# Reviewing a nanobody against a bacterial histidine phosphatase family protein

The nanobody covered a mostly helical face of a bacterial histidine phosphatase family protein, where small and aliphatic side chains lay among basic ones, bordered by loops and a strand. All structures and shifts in binding described here were computed, and none was measured.

Target sequence: MAAAARRSPDRGRRRRKPAGGTSSVAVSKTLTIVRHAKSSWDDPVLADFDRPLNPRGLRDAPRMGARLAKTGITPDRLVSSPANRALATAKIIAAALGLETRIIVPDERLYLASADMIMRIVQEQPDEVSSLMLFGHNPGMTDLVHRLGDCPLANLPTGACVTFRVEVDRWAATGPDNTRLEVVDYPKKRIAADAG

Starting nanobody: QVQLVESGGGLVQAGGSLRLSCGASGTSLRYLIMGWYRQASGKQRELVASILPLGDTVYADSVKGRFTISRDNAKNTVYLQMNSLKPEDTAVYYCKALDVYSTSADDYWGQGTQVTVSS

Predicted starting complex, target first:
């Protein structure tokens, strides 16, 4: 091991970051779990994978995006099931957040994924990602949310957005011991200052 | 294939107004997320405004209150009304479209139209 290390760690002096420093992005991360917005069953010829959002889903998705924006969340990576309803939800929410949609990464493994598969995908994310948003399906999304925190909803409704604080340096270490539920939001939730 | 054609750029005095148009062909505007982006010389392209399929809008802070995005589905056209123009608004303005129902997240871009605001 060729250690070109030149200075011993400074054991006697801890340099603390100033309050409000921008480098705090690496201190903790956020994980947002999104169940796709409401989809249509109107066309019986379409395969499940191809079912689009219905009119309710088209109204709900931008509303949920606007409400996310008001929380100040700034996702820097979106990973989505490639199913039509999930990818459409991701596109609409990214646009409502003012994000470029090229940060959306389709991942086939999210299609109807179990909680175990969703967790594996989370743990694979690049460590420079500070705020991760996943778009997928029940029951896996609901199951994962209950694994990671005390969510008051028995099942996530369509369009639900659940945000966790993740106290890790690396996504690979993410698990129940280091996640804390911060926000549970969904289209029918009654809030005083609805993002409009 | 979606094709986008911008028009309406030009030279204008500070404080003036311009209206940009983006005509879309190849699909219905009702299924597109449409946006206007701009790129000043030597800078990165930045979002100016977006309009979602059901009409919700998003604006960059620097243009809120001065610019309005709108659409006319019958003409398959999206507009950017730019009022109270400033020299800082000088840029090439690009129309962008994203199909909500396509199998990818790829964008379509117009060729751009120059807006120059003289002081």
């Amino acid at each position: 091991m060729a250690a070109a290390a030149r200075r011993s760690p400074d054991r006697g002096r801890r340099r603390r970051k100033p309050a409000g420093g921008t480098s705090s992005v690496a201190v903790s991360k956020t994980l947002t779990i999104v169940r796709h917005a409401k989809s249509s069953w109107d066309d019986p010829v379409l395969a499940d994978f191809d079912r689009p959002l219905n009119p309710r889903g088209l109204r709900d998705a931008p509303r949920m995006g606007a409400r996310l924006a008001k929380t100040g969340i700034t996702p820097d990576r979106l990973v989505s099931s490639p199913a039509n309803r999930a990818l459409a939800t991701a596109k609409i929410i990214a646009a409502a957040l003012g994000l470029e949609t090229r940060i959306i990464v389709p991942d086939e493994r999210l299609y109807l994924a179990s909680a175990d598969m969703i967790m594996r995908i989370v743990q694979e994310q690049p460590d420079e990602v500070s705020s991760l948003m996943l778009f997928g399906h029940n029951p896996g999304m609901t199951d994962l949310v209950h694994r990671l925190g005390d969510c008051p909803l028995a099942n996530l409704p369509t369009g639900a957005c659940v945000t966790f604080r993740v106290e890790v340096d690396r996504w690979a270490a993410t698990g129940p011991d280091n996640t804390r539920l911060e926000v549970v939001d969904y289209p029918k939730k009654r809030i005083a200052a609805d993002a409009g | 294939q979606v094709q986008l054609v911008e028009s309406g750029g030009g030279l204008v005095q500070a404080g003036g107004s311009l209206r940009l148009s983006c005509g879309a062909s190849g699909t219905s505007l009702r299924y597109l997320i449409m946006g206007w982006y701009r790129q000043a010389s030597g800078k990165q392209r930045e979002l100016v405004a977006s309009i979602l399929p059901l009409g919700d809008t998003v604006y960059a802070d620097s243009v809120k209150g001065r610019f309005t995005i709108s659409r006319d589905n019958a003409k398959n056209t999206v507009y950017l009304q730019m009022n109270s123009l400033k020299p800082e608004d000088t840029a090439v303005y690009y129309c962008k479209a994203l199909d909500v129902y396509s199998t990818s997240a790829d964008d379509y871009w117009g060729q751009g139209t120059q807006v120059t605001v003289s002081s």

Numbering runs sequentially along each chain, without an antibody scheme, and every change was made in the binder. At the start, binder CDR1 touched the target helix carrying Lys91, Ile92 and Ala95, while CDR2 reached across to target Leu58, Arg59 and Pro62. CDR3 ran past target Lys91 and touched Pro52 and Thr101. This design served as the current lead until another outperformed it.

## Step 1: Ser104Asp

Following Ser104Asp, predicted binding to the target was sharply reduced. The backbone of binder Ser104 in CDR3 had hydrogen-bonded to target Lys91. The aspartate only grazed that lysine, and binder Ser102 also lost a hydrogen bond to it. An acid near a lysine looks attractive, but here it seemed to unsettle the loop.

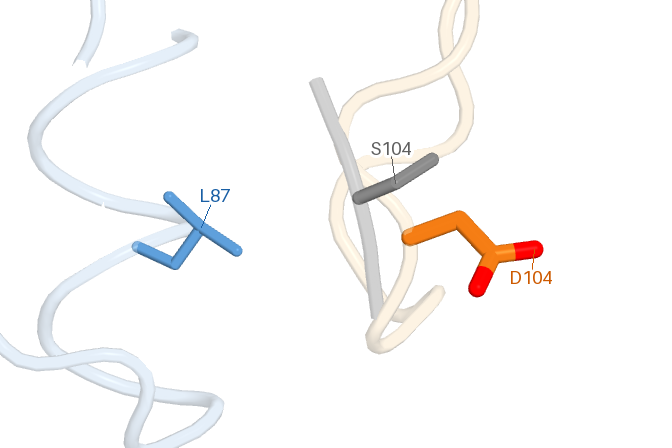
Ser104Asp near target Leu87, with the old side chain in gray, the new one in orange and target residues in blue. In every panel, a dashed line is a polar contact in that particular model; only those that persist from model to model count as bonds in the text.

## Step 2: Leu98Phe

In this binder, Leu98Phe greatly reduced predicted binding. The CDR3 leucine had rested against target Lys91 and Thr101, whereas the variant could not be placed reliably. A flat, rigid ring may suit that space less well than a branched aliphatic side chain.

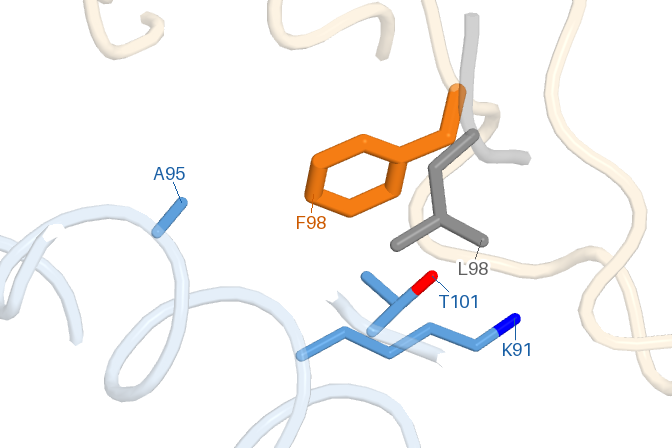
Leu98Phe with target Lys91, Ala95 and Thr101.

## Step 3: Ala105Ser

Once Ala105Ser was made, the modelled interaction was undermined. The backbone of this CDR3 alanine had hydrogen-bonded to target Thr101, but serine kept no consistent contact. Binder Ser102 and Ser104 each lost a hydrogen bond to target Lys91 too, suggesting that a polar group here disturbed the neighboring loop.

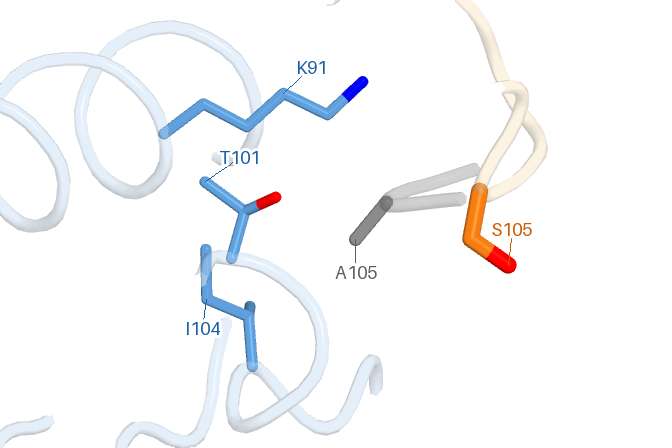
Ala105Ser with target Lys91, Thr101 and Ile104.

## Step 4: Leu54Trp/Tyr101His

According to the prediction, Leu54Trp/Tyr101His made the binder much worse at holding the target. Leu54 in CDR2 had lain against target Leu58 and Arg59, and Tyr101 in CDR3 against target Pro52. One side chain grew and the other shrank, and no dependable binding position emerged. Either change could have been responsible.

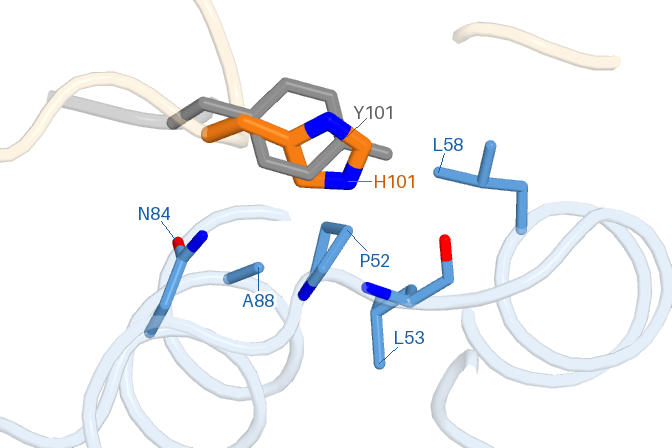
Tyr101His with target Pro52, Leu53, Leu58, Asn84 and Ala88.

## Step 5: Tyr101Glu/Ser104Asp

The Tyr101Glu/Ser104Asp pair hurt predicted binding. Where the tyrosine had packed against target Pro52, glutamate only brushed target Pro52, Asn84 and Lys91, plausibly for lack of a broad ring. Binder Asp104 kept its backbone hydrogen bond to Lys91 this time. The setback was smaller than with Ser104Asp alone, so the aspartate's effect appeared to depend on the rest of the loop.

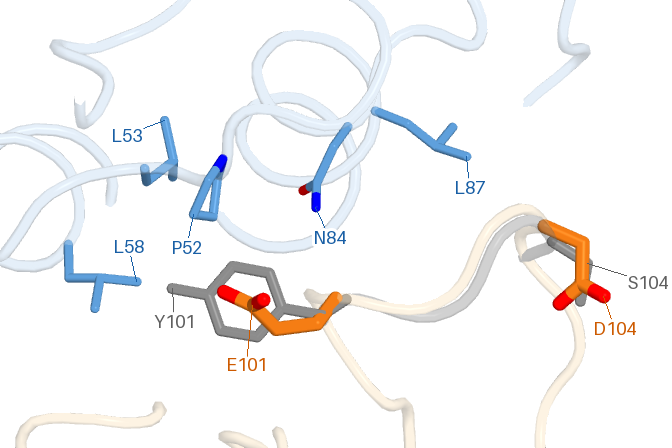
Tyr101Glu/Ser104Asp with target Pro52, Leu53, Leu58, Asn84 and Leu87.

## Step 6: Ile33Phe/Ala105Val

Following Ile33Phe/Ala105Val, computed binding was reduced. At CDR1 position 33, phenylalanine kept isoleucine's contacts with target Ile92 and Ala95 but lost Lys91. Binder Val105 retained the backbone hydrogen bond to target Thr101, added one to the backbone of Arg102, and packed against Leu87 and Ile104.

The whole binder shifted, however. Its Tyr101 gained a backbone hydrogen bond to target Asn84, while its Leu47, Asp56 and Val58 left target Gly98, Pro62 and Ala96, respectively. Those losses may have outweighed the gains around CDR3.

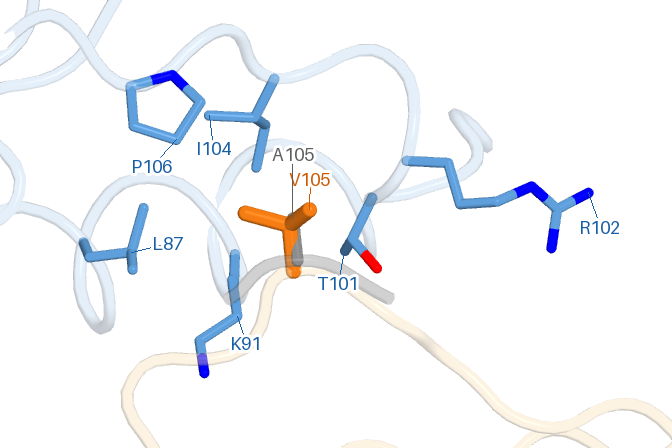
Ala105Val with target Leu87, Lys91, Thr101, Arg102, Ile104 and Pro106.

## Step 7: Val100Gly

Val100Gly severely reduced this binder's predicted binding. The CDR3 valine had covered target Ala88 and Ile92 while its backbone hydrogen-bonded to Lys91. With glycine, the binder's placement became uncertain, probably because both nonpolar packing and loop stiffness were lost.

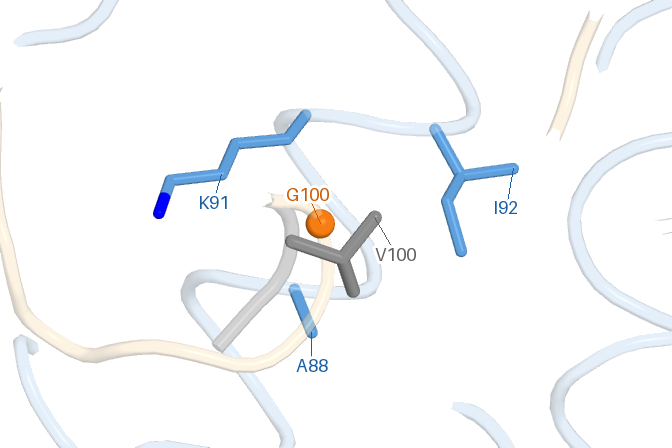
Val100Gly laid onto the current lead's pose, with target Ala88, Lys91 and Ile92.

## Step 8: Leu52Asp

Once Leu52Asp was made, the predicted interaction was badly undermined. This CDR2 leucine had bridged target Pro62 and Ala95, and the variant yielded no trustworthy complex. Aspartate would match that nonpolar patch poorly in both shape and charge.

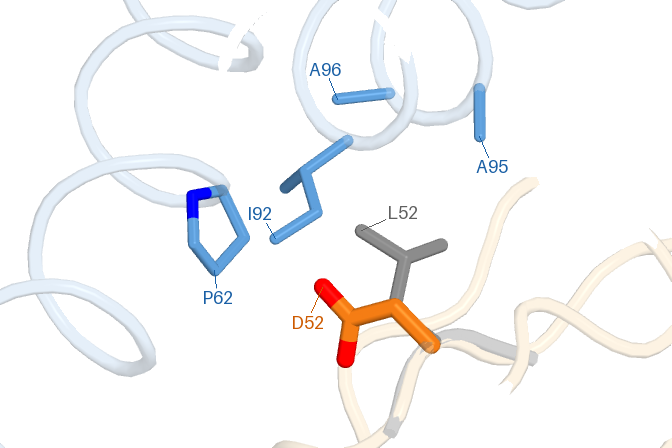
Leu52Asp laid onto the current lead's pose, with target Pro62, Ile92, Ala95 and Ala96.

## Step 9: Leu52Ile/Tyr101Thr

By the prediction, Leu52Ile/Tyr101Thr left the binder far worse at holding the target. Leucine's contacts with target Pro62 and Ala95, and tyrosine's with target Pro52, gave way to an uncertain arrangement. Isoleucine branches closer to the backbone than leucine, and threonine lacks tyrosine's reach, but their effects could not be separated.

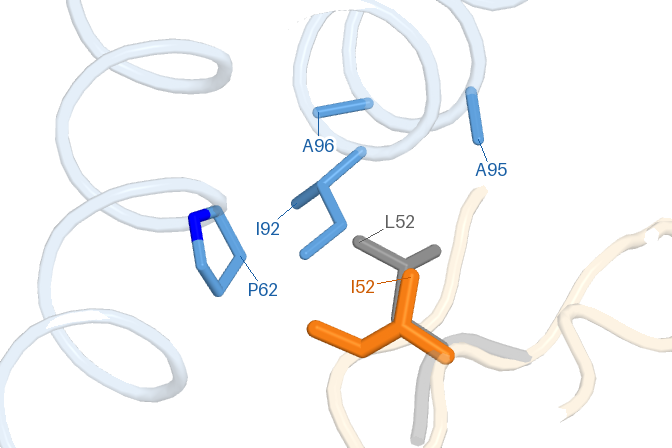
Leu52Ile laid onto the current lead's pose, with target Pro62, Ile92, Ala95 and Ala96.

## Step 10: Asp56Ser

The Asp56Ser change hurt modelled binding. In CDR2, serine touched target Pro62 just as aspartate had, so the contacts did not explain the decline. The starting design remained the current lead.

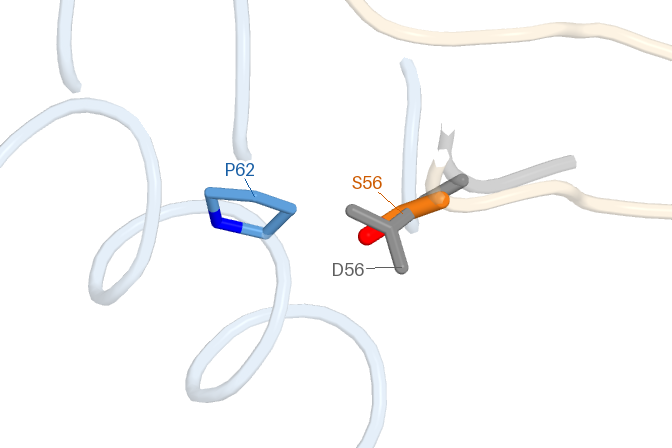
Asp56Ser with target Pro62.

## Step 11: Asp56Met/Asp99Tyr

Following Asp56Met/Asp99Tyr, predicted binding was greatly enhanced, and this variant became the current lead. Binder Met56 stayed against target Pro62, and Tyr99 in CDR3 kept the backbone hydrogen bond to target Lys91. Binder Tyr101 gained packing against target Asn84, although Val100 left target Ile92 and Ser102 lost its backbone bond to Lys91.

Methionine's long nonpolar chain plausibly suited the proline, and tyrosine may have helped shape CDR3. Neither was tested alone, so the credit belonged to the pair.

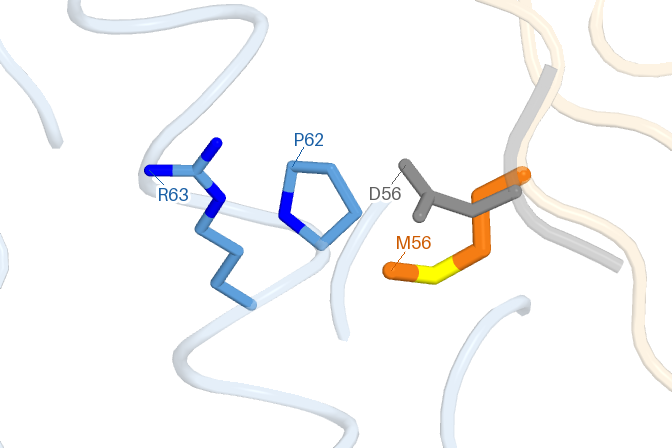
Asp56Met with target Pro62 and Arg63.

## Step 12: Tyr101Arg

In this binder, Tyr101Arg reduced expected binding. In the current lead, the tyrosine packed against target Pro52, Asn84 and Ala88 and hydrogen-bonded to the backbone of Leu53. Arginine kept only the Pro52 packing, with a backbone hydrogen bond to Asn84.

Some contacts formed elsewhere, including binder Thr103 against target Phe49, but binder Val100 and Ala105 lost their backbone bonds to target Lys91 and Thr101. Tyrosine's ring and hydroxyl seemed the better match.

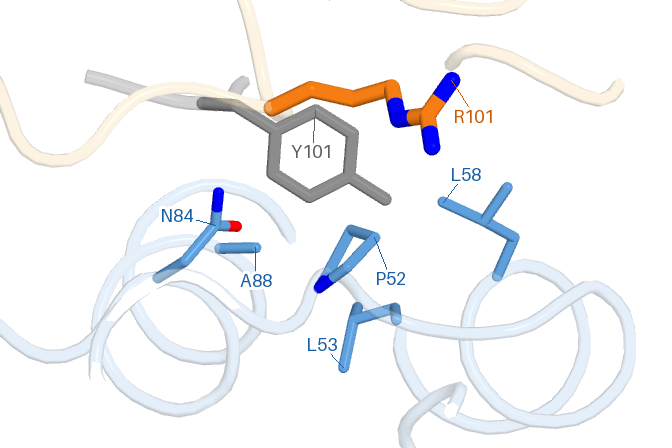
Tyr101Arg with target Pro52, Leu53, Leu58, Asn84 and Ala88.

## Step 13: Leu54Tyr

Once Leu54Tyr was made, the computed interaction was strongly undermined. Tyrosine still touched target Leu58 and Arg59, and the binder gained packing against target Ala96 and Ile92. Yet binder Tyr99, Val100 and Ser102 each lost a hydrogen bond to target Lys91. The larger CDR2 side chain may have nudged the binder enough to misalign CDR3.

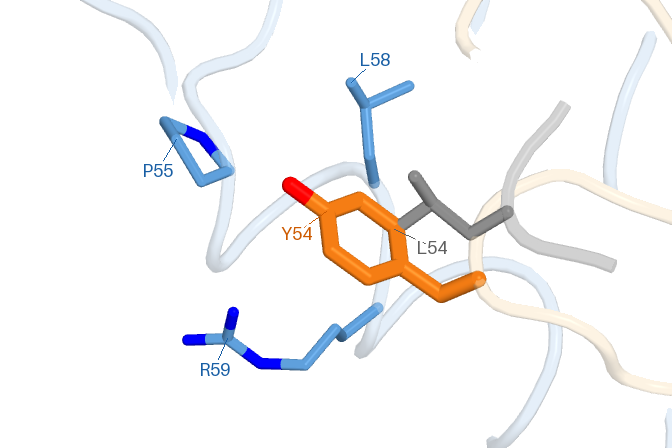
Leu54Tyr with target Pro55, Leu58 and Arg59.

## Step 14: Leu54Arg

According to the prediction, Leu54Arg made the binder much worse at holding the target. Arginine kept leucine's contact with target Leu58 but lost Arg59, whose like charge may have repelled it. Packing against target Ala96 and Ile92 again appeared, while binder Ala105 left target Ile104. Taken with the tyrosine result, this suggested a site suited to a compact nonpolar residue.

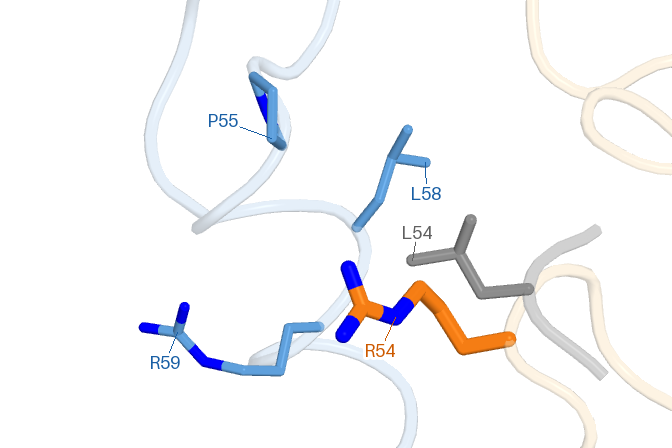
Leu54Arg with target Pro55, Leu58 and Arg59.

## Step 15: Ala105Val

The Ala105Val change helped predicted binding and joined Met56 and Tyr99 in the current lead. Valine kept alanine's packing against target Ile104 but gave up the backbone hydrogen bond to target Thr101, while binder Ser102 regained its backbone bond to target Lys91. A larger nonpolar side chain probably sat better against the isoleucine. This cast suspicion on Ile33Phe in step 6, though the background had changed since then.

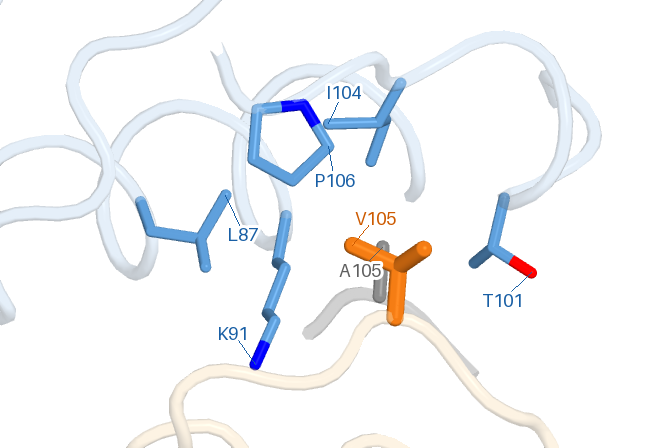
Ala105Val with target Leu87, Lys91, Thr101, Ile104 and Pro106.

## Step 16: Ser102Arg/Ser104Gly

Following Ser102Arg/Ser104Gly, modelled binding was heavily reduced. Both CDR3 serines had hydrogen-bonded to target Lys91. Binder Arg102 instead made a backbone bond to target Asn84, Gly104 held no lasting contact, and binder Leu52 left target Ile92. Dismantling the bonds around the lysine was the likely cost, though neither change could be singled out.

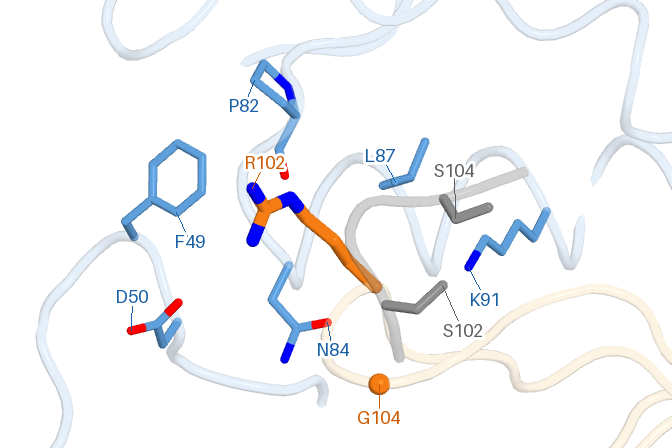
Ser102Arg/Ser104Gly with target Phe49, Asp50, Pro82, Asn84, Leu87 and Lys91.

## Step 17: Leu98Tyr

In this binder, Leu98Tyr reduced predicted binding. Tyrosine kept leucine's packing against target Lys91 and Thr101 and added a hydrogen bond to the Lys91 backbone. Binder Val105 gained a backbone bond to Thr101, and Val100 replaced Leu52 against target Ile92. The added bonds left the decline unexplained, but, as with phenylalanine, a ring seemed to fit less well than leucine.

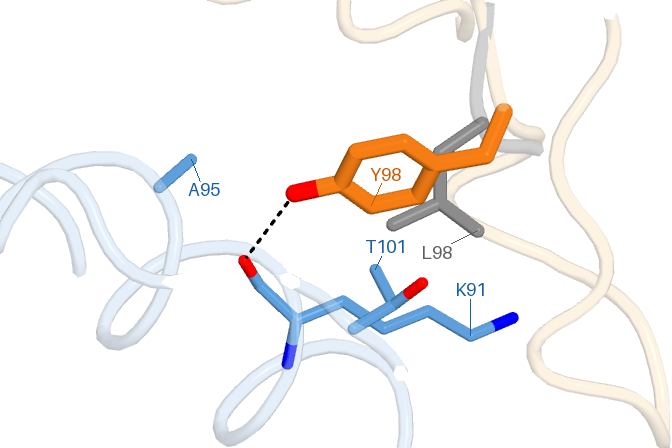
Leu98Tyr with target Lys91, Ala95 and Thr101.

## The resulting design

The best design overall came from step 15 and carried Asp56Met/Asp99Tyr/Ala105Val. It was predicted to bind far better than the start, through a confidently modelled interface in which binder Met56 also reached target Ala66.

Final nanobody: QVQLVESGGGLVQAGGSLRLSCGASGTSLRYLIMGWYRQASGKQRELVASILPLGMTVYADSVKGRFTISRDNAKNTVYLQMNSLKPEDTAVYYCKALYVYSTSVDDYWGQGTQVTVSS

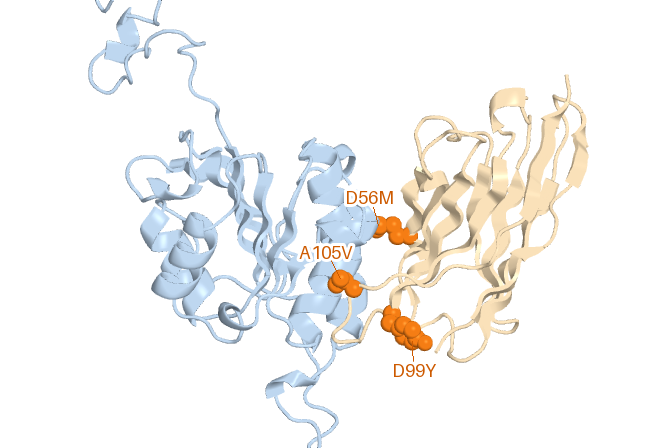
The whole final complex, with the target in pale blue, the binder in pale orange and the side chains that differ from the start as orange spheres.

## What this target wants from a binder

The predictions favored a CDR3 that surrounded target Lys91 with hydrogen bonds, from the backbone at binder positions 99, 102 and 104 and from the Ser102 side chain. Keeping both serines was preferred, as was Tyr101, with its ring against target Pro52, Asn84 and Ala88 and its hydrogen bond to Leu53.

Around these, the models favored aliphatic binder residues: Leu52 against target Pro62, Ile92 and Ala95, Leu54 against Leu58 and Arg59, Leu98 against Lys91 and Thr101, Val100 against Ala88, and Val105 against Ile104. Binder Ile33 also appeared worth keeping, on less direct evidence. Met56 and Tyr99 were supported only as a pair.

The predictions argued against aromatic rings at binder positions 54 and 98, arginine at 54 or 101, aspartate at 52 or 104, glycine at 100, and serine at 56 or 105. Extra contacts alone did not ensure better predicted binding, especially when the bonds to target Lys91 were lost in exchange.